Engineer: The site on this DNA polymerase beta domain protein region from Rhodothermus marinus mixes greasy helical surface with charged side chains. How does a 65-residue minibinder cover the one while accommodating the other?

The target is: MPVVDFEAIGRVLARDPNVLAGWVFGSAREGTVRPGGDLDIGVLVEDPHAWDALAELRACLQEATGVDAIDLVVLNEAHPFLQFEAISGREVWCRDRERTLDFVVYVARAYEDAMILLQRGLRMGAQECCRASLLRDGEITRGLCDFILQVA

The starting binder is: DEFEEFVRLLAPVFRPALRGMADNGEPPMTPEELRRFLFRMLRRHGMPPDDADEAARELVRLLAQ

Computed backbone of the complex, before any changes:
């Protein structure tokens, strides 16, 4: 299994002036890429629509890591669930600590707000599911409700 | 099988919850964003990685219906 060279990734990100900060996340954050797995790299950038620069960055990352299956995620406009997953990974580069910290604080708040809404909806759905289960497969539906409430 | 039935029953609970988020101004998740989120939640619940990956992909497929 290829070993992820976090320092090489950091050097590639450092050379691209569009990149403010970067994280390795997903399974590769632990240092290896599983067979058939992607190398997930999240970036906070100046211009999330600089398509040519982003394509070049992905190519440079492929060359530097030897991993073709790079999933380069631009975090600027991603959903808070994905943003949170990425910043919870391994930070490999930071150009501007203060702006990066501002982003991290924003994501934590946005993630919490989104989770509150999801959890509320799941609790309501679990109550409906449990009520319906009184009609048929109570044990399976009860286990499902317990799972949903545990997640929520 | 039990795994497939669990996933099939989970989808109708998640669908209105996701709609409720949108109704409260949350931007919609892309299918990939949703898949990644579901995978993490299933893993946190204790589902083995291969099972969690399969379940997350199937959930996304069902939620698109």
């Amino acid at each position: 299994m290829p070993v992820v060279d976090f320092e090489a990734i950091g050097r590639v990100l450092a050379r691209d002036p569009n990149v403010l900060a970067g994280w390795v996340f997903g399974s590769a954050r632990e240092g290896t890429v599983r067979p058939g797995g992607d190398l997930d790299i999240g970036v906070l950038v100046e211009d999330p629509h600089a398509w040519d620069a982003l394509a070049e960055l992905r190519a440079c990352l492929q060359e530097a890591t030897g991993v073709d299956a790079i999933d380069l995620v631009v975090l600027n406009e991603a959903h808070p669930f994905l943003q949170f997953e990425a910043i919870s990974g391994r930070e490999v580069w930071c150009r501007d600590r203060e702006r990066t910290l501002d982003f991290v604080v924003y994501v934590a708040r946005a993630y919490e707000d989104a989770m509150i809404l999801l959890q509320r909806g799941l609790r309501m759905g679990a109550q409906e599911c449990c009520r319906a289960s009184l009609l048929r497969d109570g044990e399976i539906t009860r286990g499902l409700c317990d799972f949903i409430l545990q997640v929520a | 099988d039990e795994f497939e039935e669990f996933v099939r029953l989970l989808a109708p609970v998640f669908r209105p919850a996701l709609r409720g988020m949108a109704d409260n101004g949350e931007p919609p998740m892309t299918p990939e964003e949703l898949r990644r989120f579901l995978f993490r939640m299933l893993r946190r619940h204790g589902m083995p990685p291969d099972d969690a990956d399969e379940a997350a992909r199937e959930l996304v497929r069902l939620l698109a219906q």

Analyst: Each design tests that against the best design so far. All structures and outcomes here are model predictions, with no experiment behind them.

Engineer: What about binder Glu26 to His and Arg36 to Phe? Loop residue Glu26 touches target Ala114 and Leu117; Arg36, in helix 2, forms salt bridges with target Asp40, Asp71 and Glu85.

Analyst: This scores far below the start. His26 shifts toward target Asp113. Phe36 finds packing but cannot pair with the acids, probably the greater loss.

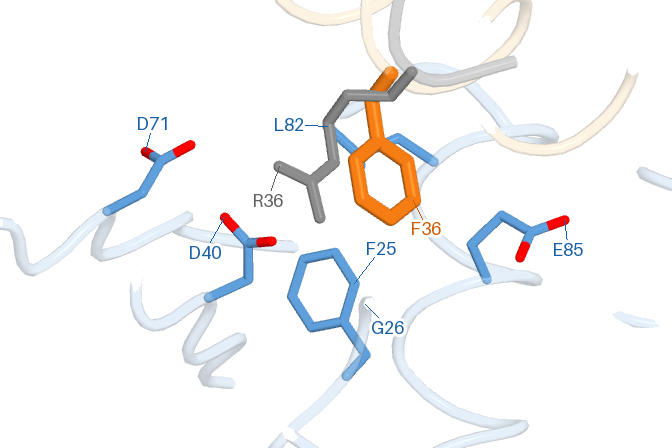
Arg36 to Phe near target Asp40, Asp71 and Glu85, with the old side chain gray, the new orange and the target blue. Throughout, dashed lines are the polar contacts of just the one model drawn; the text follows the consensus of the predictions, so the two can differ.

Engineer: And Glu26 to Arg with Glu32 to Ala? Glu26 lies against target Leu117, Glu32 near the like-charged target Asp71.

Analyst: The pair is predicted to destabilize the complex severely. No reliable pose emerges, leaving the cause open.

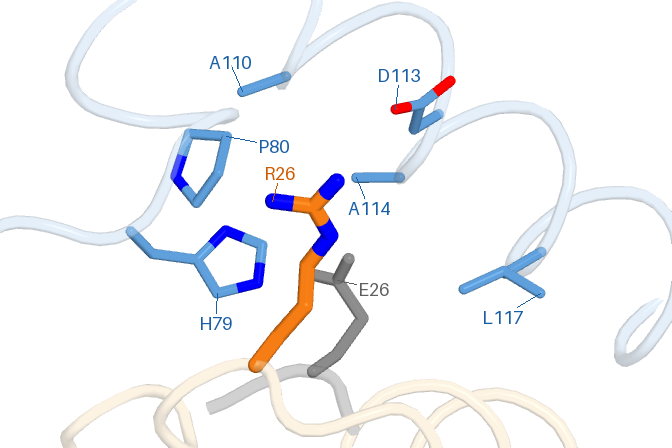
Glu26 to Arg near target Asp113, Ala114 and Leu117.

Engineer: Helix 1 takes Phe6 to Met, Pro16 to Ala and Gly20 to Glu. Of these, only Phe6 has steady contacts, with target Leu144 and Phe147.

Analyst: This scores above the start, and all three carry forward. Glu20 forms a salt bridge with target Arg120, Ala16 grazes target Gly121 and Gly125, and Met6 has no steady partner. The charge pair may help, as may removing helix-disrupting proline and glycine.

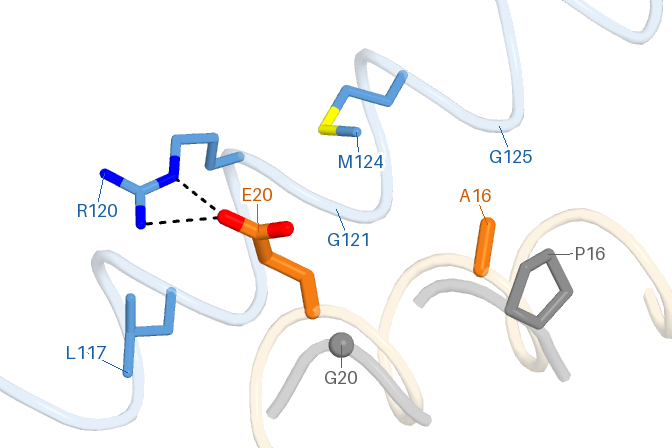
Gly20 to Glu and Pro16 to Ala near target Arg120, Gly121 and Gly125.

Engineer: Suppose Glu20 goes to Gln and Arg36 to Glu, changing the partners of target Arg120 and the acidic cluster.

Analyst: Binding is predicted to diminish sharply. Gln20 keeps only packing, while Glu36 faces target Asp40 and Glu85, likely turning attraction into repulsion.

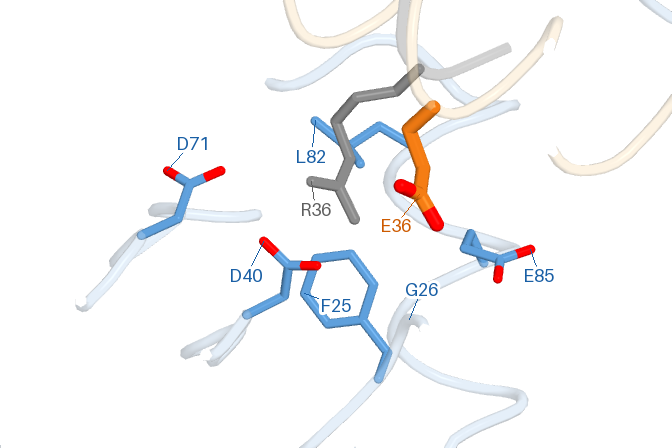
Arg36 to Glu near target Asp40, Asp71 and Glu85.

Engineer: What about Glu32 to Leu and Arg36 to Gln, both beside target Asp71?

Analyst: They score far below the best design so far. Leu32 makes little contact. Gln36 hydrogen-bonds to target Asp40, apparently a poor substitute for charge pairing.

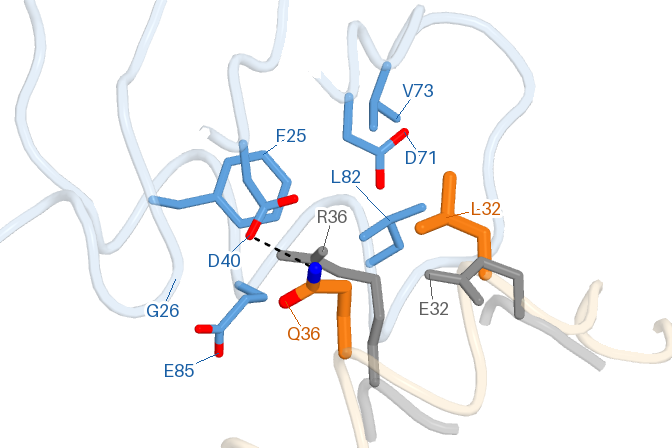
Arg36 to Gln and Glu32 to Leu near target Asp40, Asp71 and Val73.

Engineer: Consider Met41 to Tyr and Pro49 to Arg. Met41, in helix 2, touches target Val151; Pro49, in helix 3, has no steady contact.

Analyst: These are predicted to stabilize the complex, and both stay. Tyr41 also reaches target Leu118 and Leu122 and hydrogen-bonds to the Val151 backbone, while binder Met6 now meets target Leu144 and Phe147. Arg49 sits against the like-charged target Arg34, so tyrosine seems the likelier contributor.

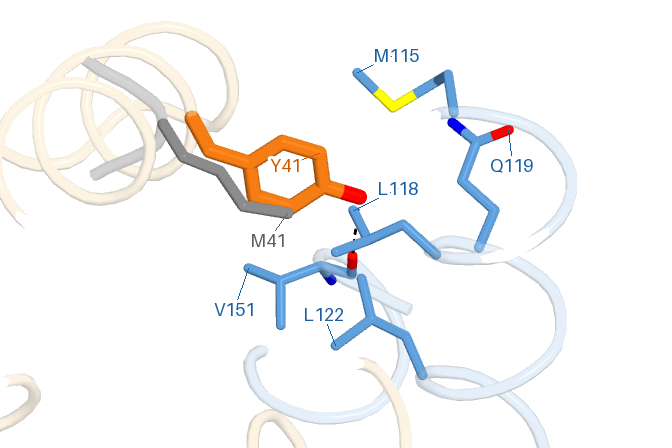
Met41 to Tyr near target Leu118, Leu122 and Val151.

Engineer: How about Glu20 to Met, Glu26 to Arg and Arg40 to Tyr? Their contacts include target Arg120, Ala114 and Glu85, respectively.

Analyst: The design scores below the best so far. Met20 packs more widely but forfeits the salt bridge, a plausible cost. Arg26 keeps only target Leu117, and Tyr40 stays on target Glu85.

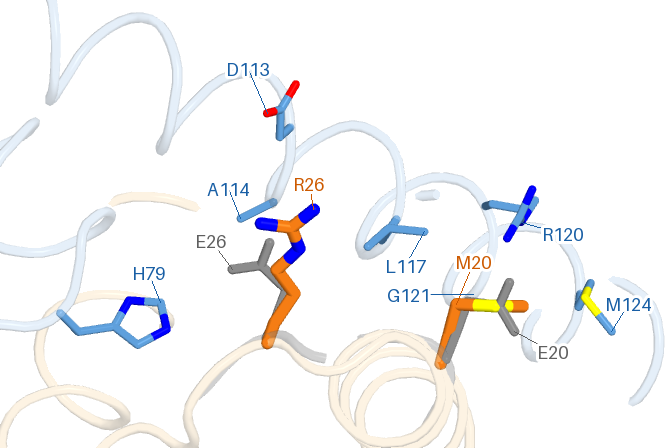
Glu20 to Met and Glu26 to Arg near target Leu117, Arg120 and Met124.

Engineer: And Arg36 to Asn with Arg40 to Tyr, both touching target Glu85?

Analyst: Predicted binding diminishes. Tyr40 retains that contact, but Asn36 only brushes the target, presumably too short and lacking the charge to engage the acids.

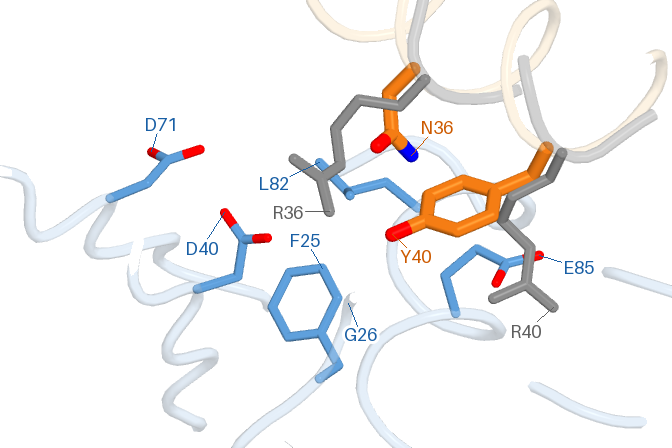
Arg36 to Asn and Arg40 to Tyr near target Asp40, Asp71 and Glu85.

Engineer: Take Phe14 to Glu, Glu20 to Pro and Arg44 to Gln. Phe14 rests on target Leu122, Glu20 pairs with target Arg120, and Arg44 skims target Tyr111.

Analyst: Heavy destabilization is predicted, with no dependable pose. Charge against leucine or proline within helix 1 could be responsible.

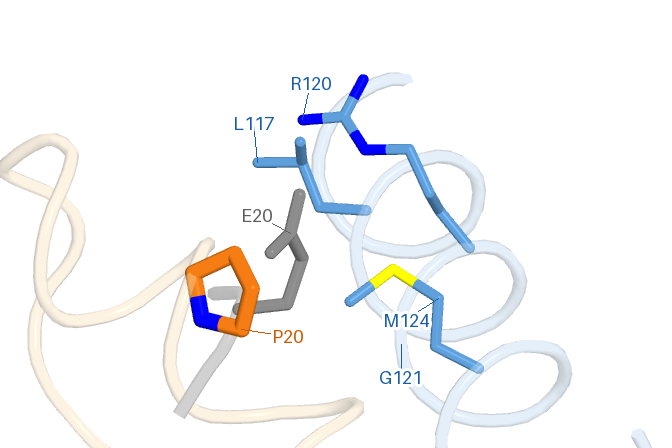
Glu20 to Pro, overlaid on the earlier pose, near target Arg120 and Gly121.

Engineer: What of Met29 to Ile and Glu33 to Asp? Loop residue Met29 touches target His79 and Phe81; Glu33 hydrogen-bonds to that histidine's backbone.

Analyst: This scores below the best design so far. Ile29 keeps its partners, but Asp33 loses the hydrogen bond, probably through shorter reach. Binder Arg36 also loses its bridge to target Glu85.

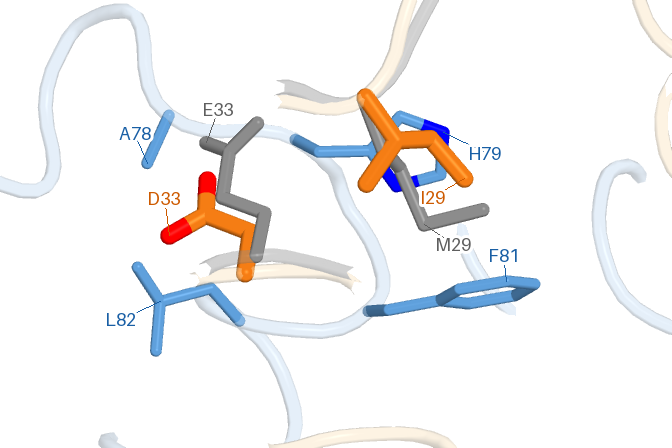
Glu33 to Asp and Met29 to Ile near target His79, Phe81 and Leu82.

Engineer: And Ala17 to Tyr with Glu20 to Lys? Ala17 nestles against target Leu118, Gly121 and Leu122, with Glu20 at target Arg120.

Analyst: The modelled complex is greatly destabilized, and its pose is uncertain. Tyrosine may crowd a close approach between helices, and lysine may repel the arginine.

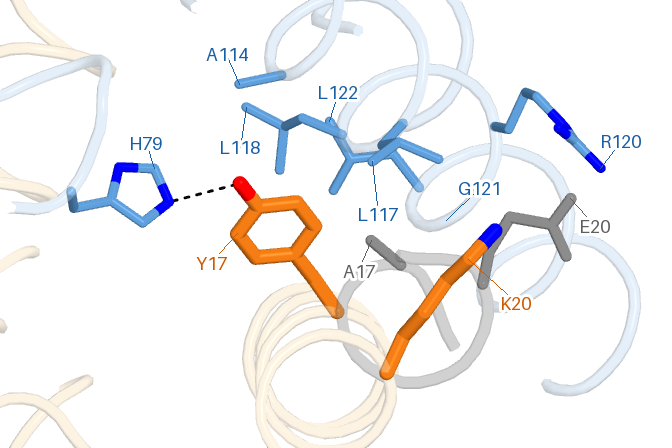
Ala17 to Tyr and Glu20 to Lys near target Arg120, Gly121 and Leu122.

Engineer: What about Ala17 to Gly at that same spot, plus Arg15 to Gly, which has no steady partner?

Analyst: It scores about level, so neither is kept. Gly15 remains unengaged and Gly17 touches lightly, suggesting that smallness matters more at 17 than the methyl group does.

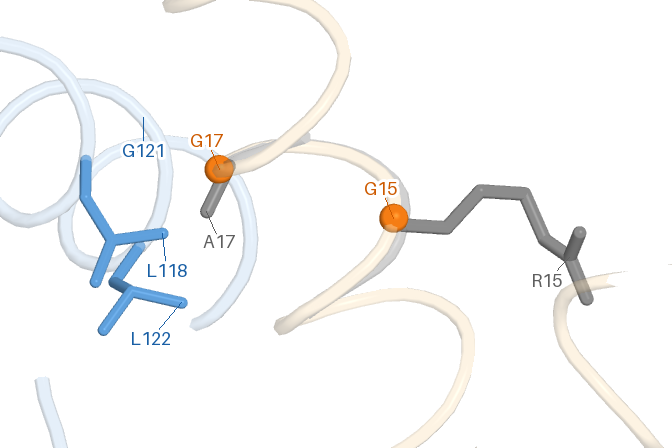
Ala17 to Gly and Arg15 to Gly near target Leu118, Gly121 and Leu122.

Engineer: Now Met6 to Glu, Phe14 to Ser and Glu20 to Gln, which contact target Phe147, Leu122 and Arg120, respectively?

Analyst: A steep drop in binding is predicted. Each of those contacts disappears, though Glu6 touches target Ile140 and Leu144. Lost hydrophobic cover and charge pairing could both contribute.

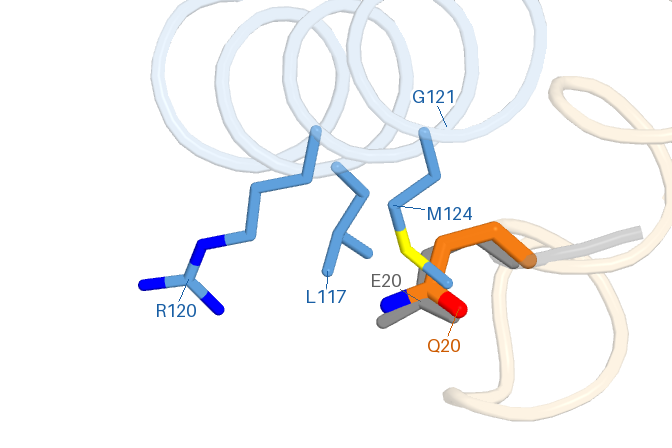
Glu20 to Gln near target Arg120 and Gly121.

Engineer: Consider Glu5 to Tyr, Met21 to Ala and Arg40 to His. Glu5 touches target Leu144, Met21 spans target Phe81, Leu117 and Leu118, and Arg40 meets target Glu85.

Analyst: Together they score below the best design so far. Tyr5 holds its contact and His40 hydrogen-bonds to Glu85, but Ala21 scarcely reaches Leu117, likely leaving a hydrophobic gap.

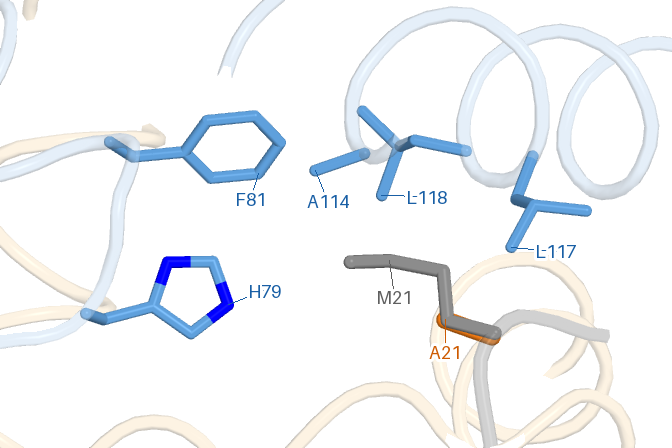
Met21 to Ala near target Phe81, Leu117 and Leu118.

Engineer: How do Leu10 to Trp, Ala16 to Ser and Phe37 to Trp fare? Leu10 touches target Ile148, Ala16 grazes target Gly121 and Gly125, and Phe37 contacts target Phe81, Met115 and Leu118.

Analyst: They are predicted to destabilize the complex. Ser16 hydrogen-bonds to the glycine backbones, but Trp10 shifts to target Leu144 and Trp37 loses Met115. The larger rings may fit poorly.

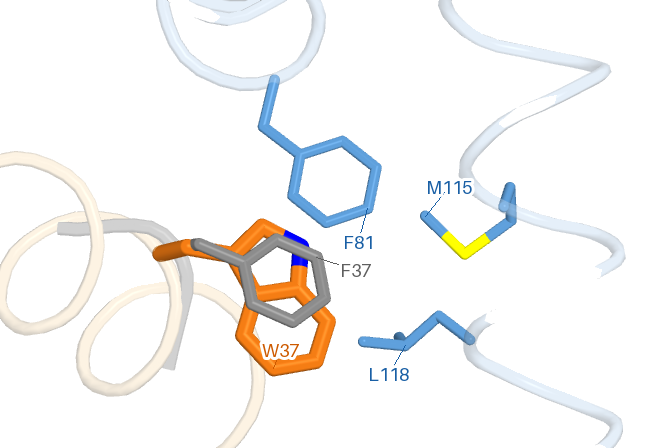
Phe37 to Trp near target Phe81, Met115 and Leu118.

Engineer: And Leu10 to Asp, Glu26 to Pro and Met29 to Phe, now against target Ile148, Leu117 and Phe81, respectively?

Analyst: That scores far below the best design so far, without a trustworthy pose. Burying aspartate or reshaping the loop might explain it.

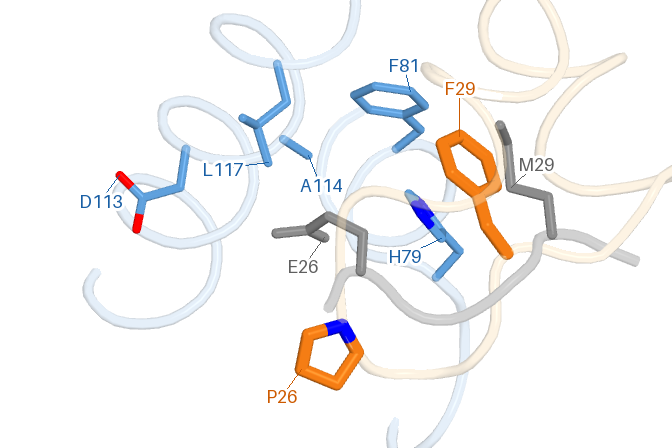
Glu26 to Pro and Met29 to Phe, overlaid on the earlier pose, near target His79, Phe81 and Leu117.

Engineer: What about Phe14 to Val, at target Leu122, and Phe37 to Tyr, at target Phe81, Met115 and Leu118?

Analyst: Predicted binding diminishes greatly. Val14 hardly reaches Leu122, and binder Met6 and Leu9 lose contacts, suggesting looser helix 1 packing. Tyr37 keeps its partners, though burying its hydroxyl could also cost.

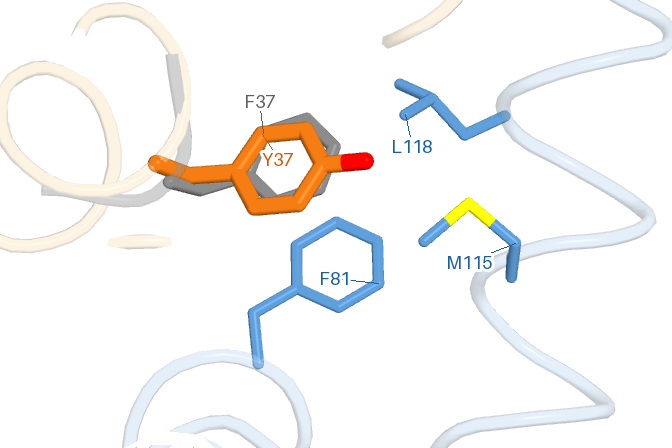
Phe37 to Tyr near target Phe81, Met115 and Leu118.

Engineer: And Glu5 to Asp, Arg44 to Phe and His45 to Phe? Glu5 touches target Leu144, Arg44 skims target Tyr111, and His45 contacts target Gln150 and Val151, with a backbone hydrogen bond to Gln150.

Analyst: Predicted binding is essentially unchanged, and none is adopted. Asp5 and Phe44 lack steady contacts, and Phe45 packs without the hydrogen bond, so these positions seem tolerant.

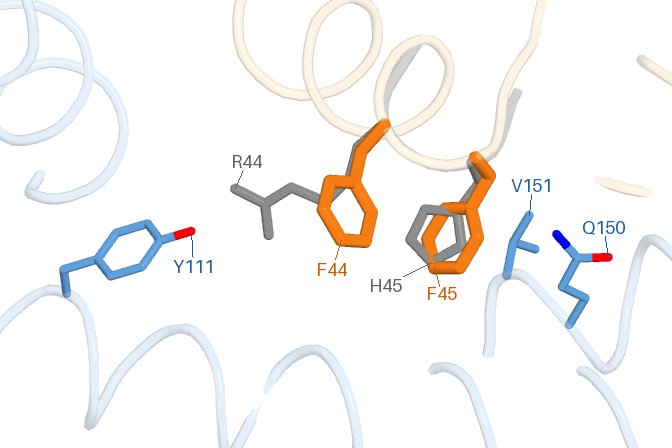
His45 to Phe and Arg44 to Phe near target Tyr111, Gln150 and Val151.

Engineer: Which design comes out best overall?

Analyst: The one carrying Met6, Ala16, Glu20, Tyr41 and Arg49. It scores above the start, with a confidently modelled interface.

Its sequence is: DEFEEMVRLLAPVFRAALREMADNGEPPMTPEELRRFLFRYLRRHGMPRDDADEAARELVRLLAQ

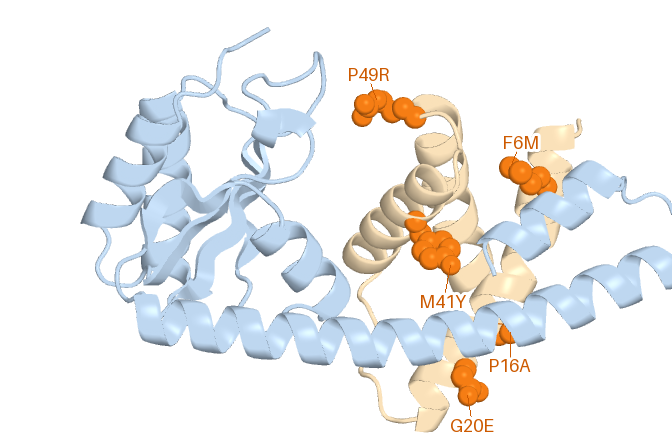
The whole complex, target pale blue and binder pale orange, with side chains that differ from the start as orange spheres.

Engineer: What does this target want from a binder?

Analyst: Replacements come in groups, so individual roles are inferred. The predictions favor hydrophobic binder residues Leu10, Phe14, Met21 and Phe37 across target Phe81, Leu118, Leu122 and Ile148, with Tyr41 adding packing and a backbone hydrogen bond. They favor a small binder residue at 17, opposite target Gly121, along with Arg36 at the target's acidic cluster, Glu20 at target Arg120 and Glu33 reaching the target His79 backbone. They disfavor neutralizing or reversing the charges at binder positions 20 and 36, crowding 17, and shrinking, charging or oversizing the hydrophobic anchors.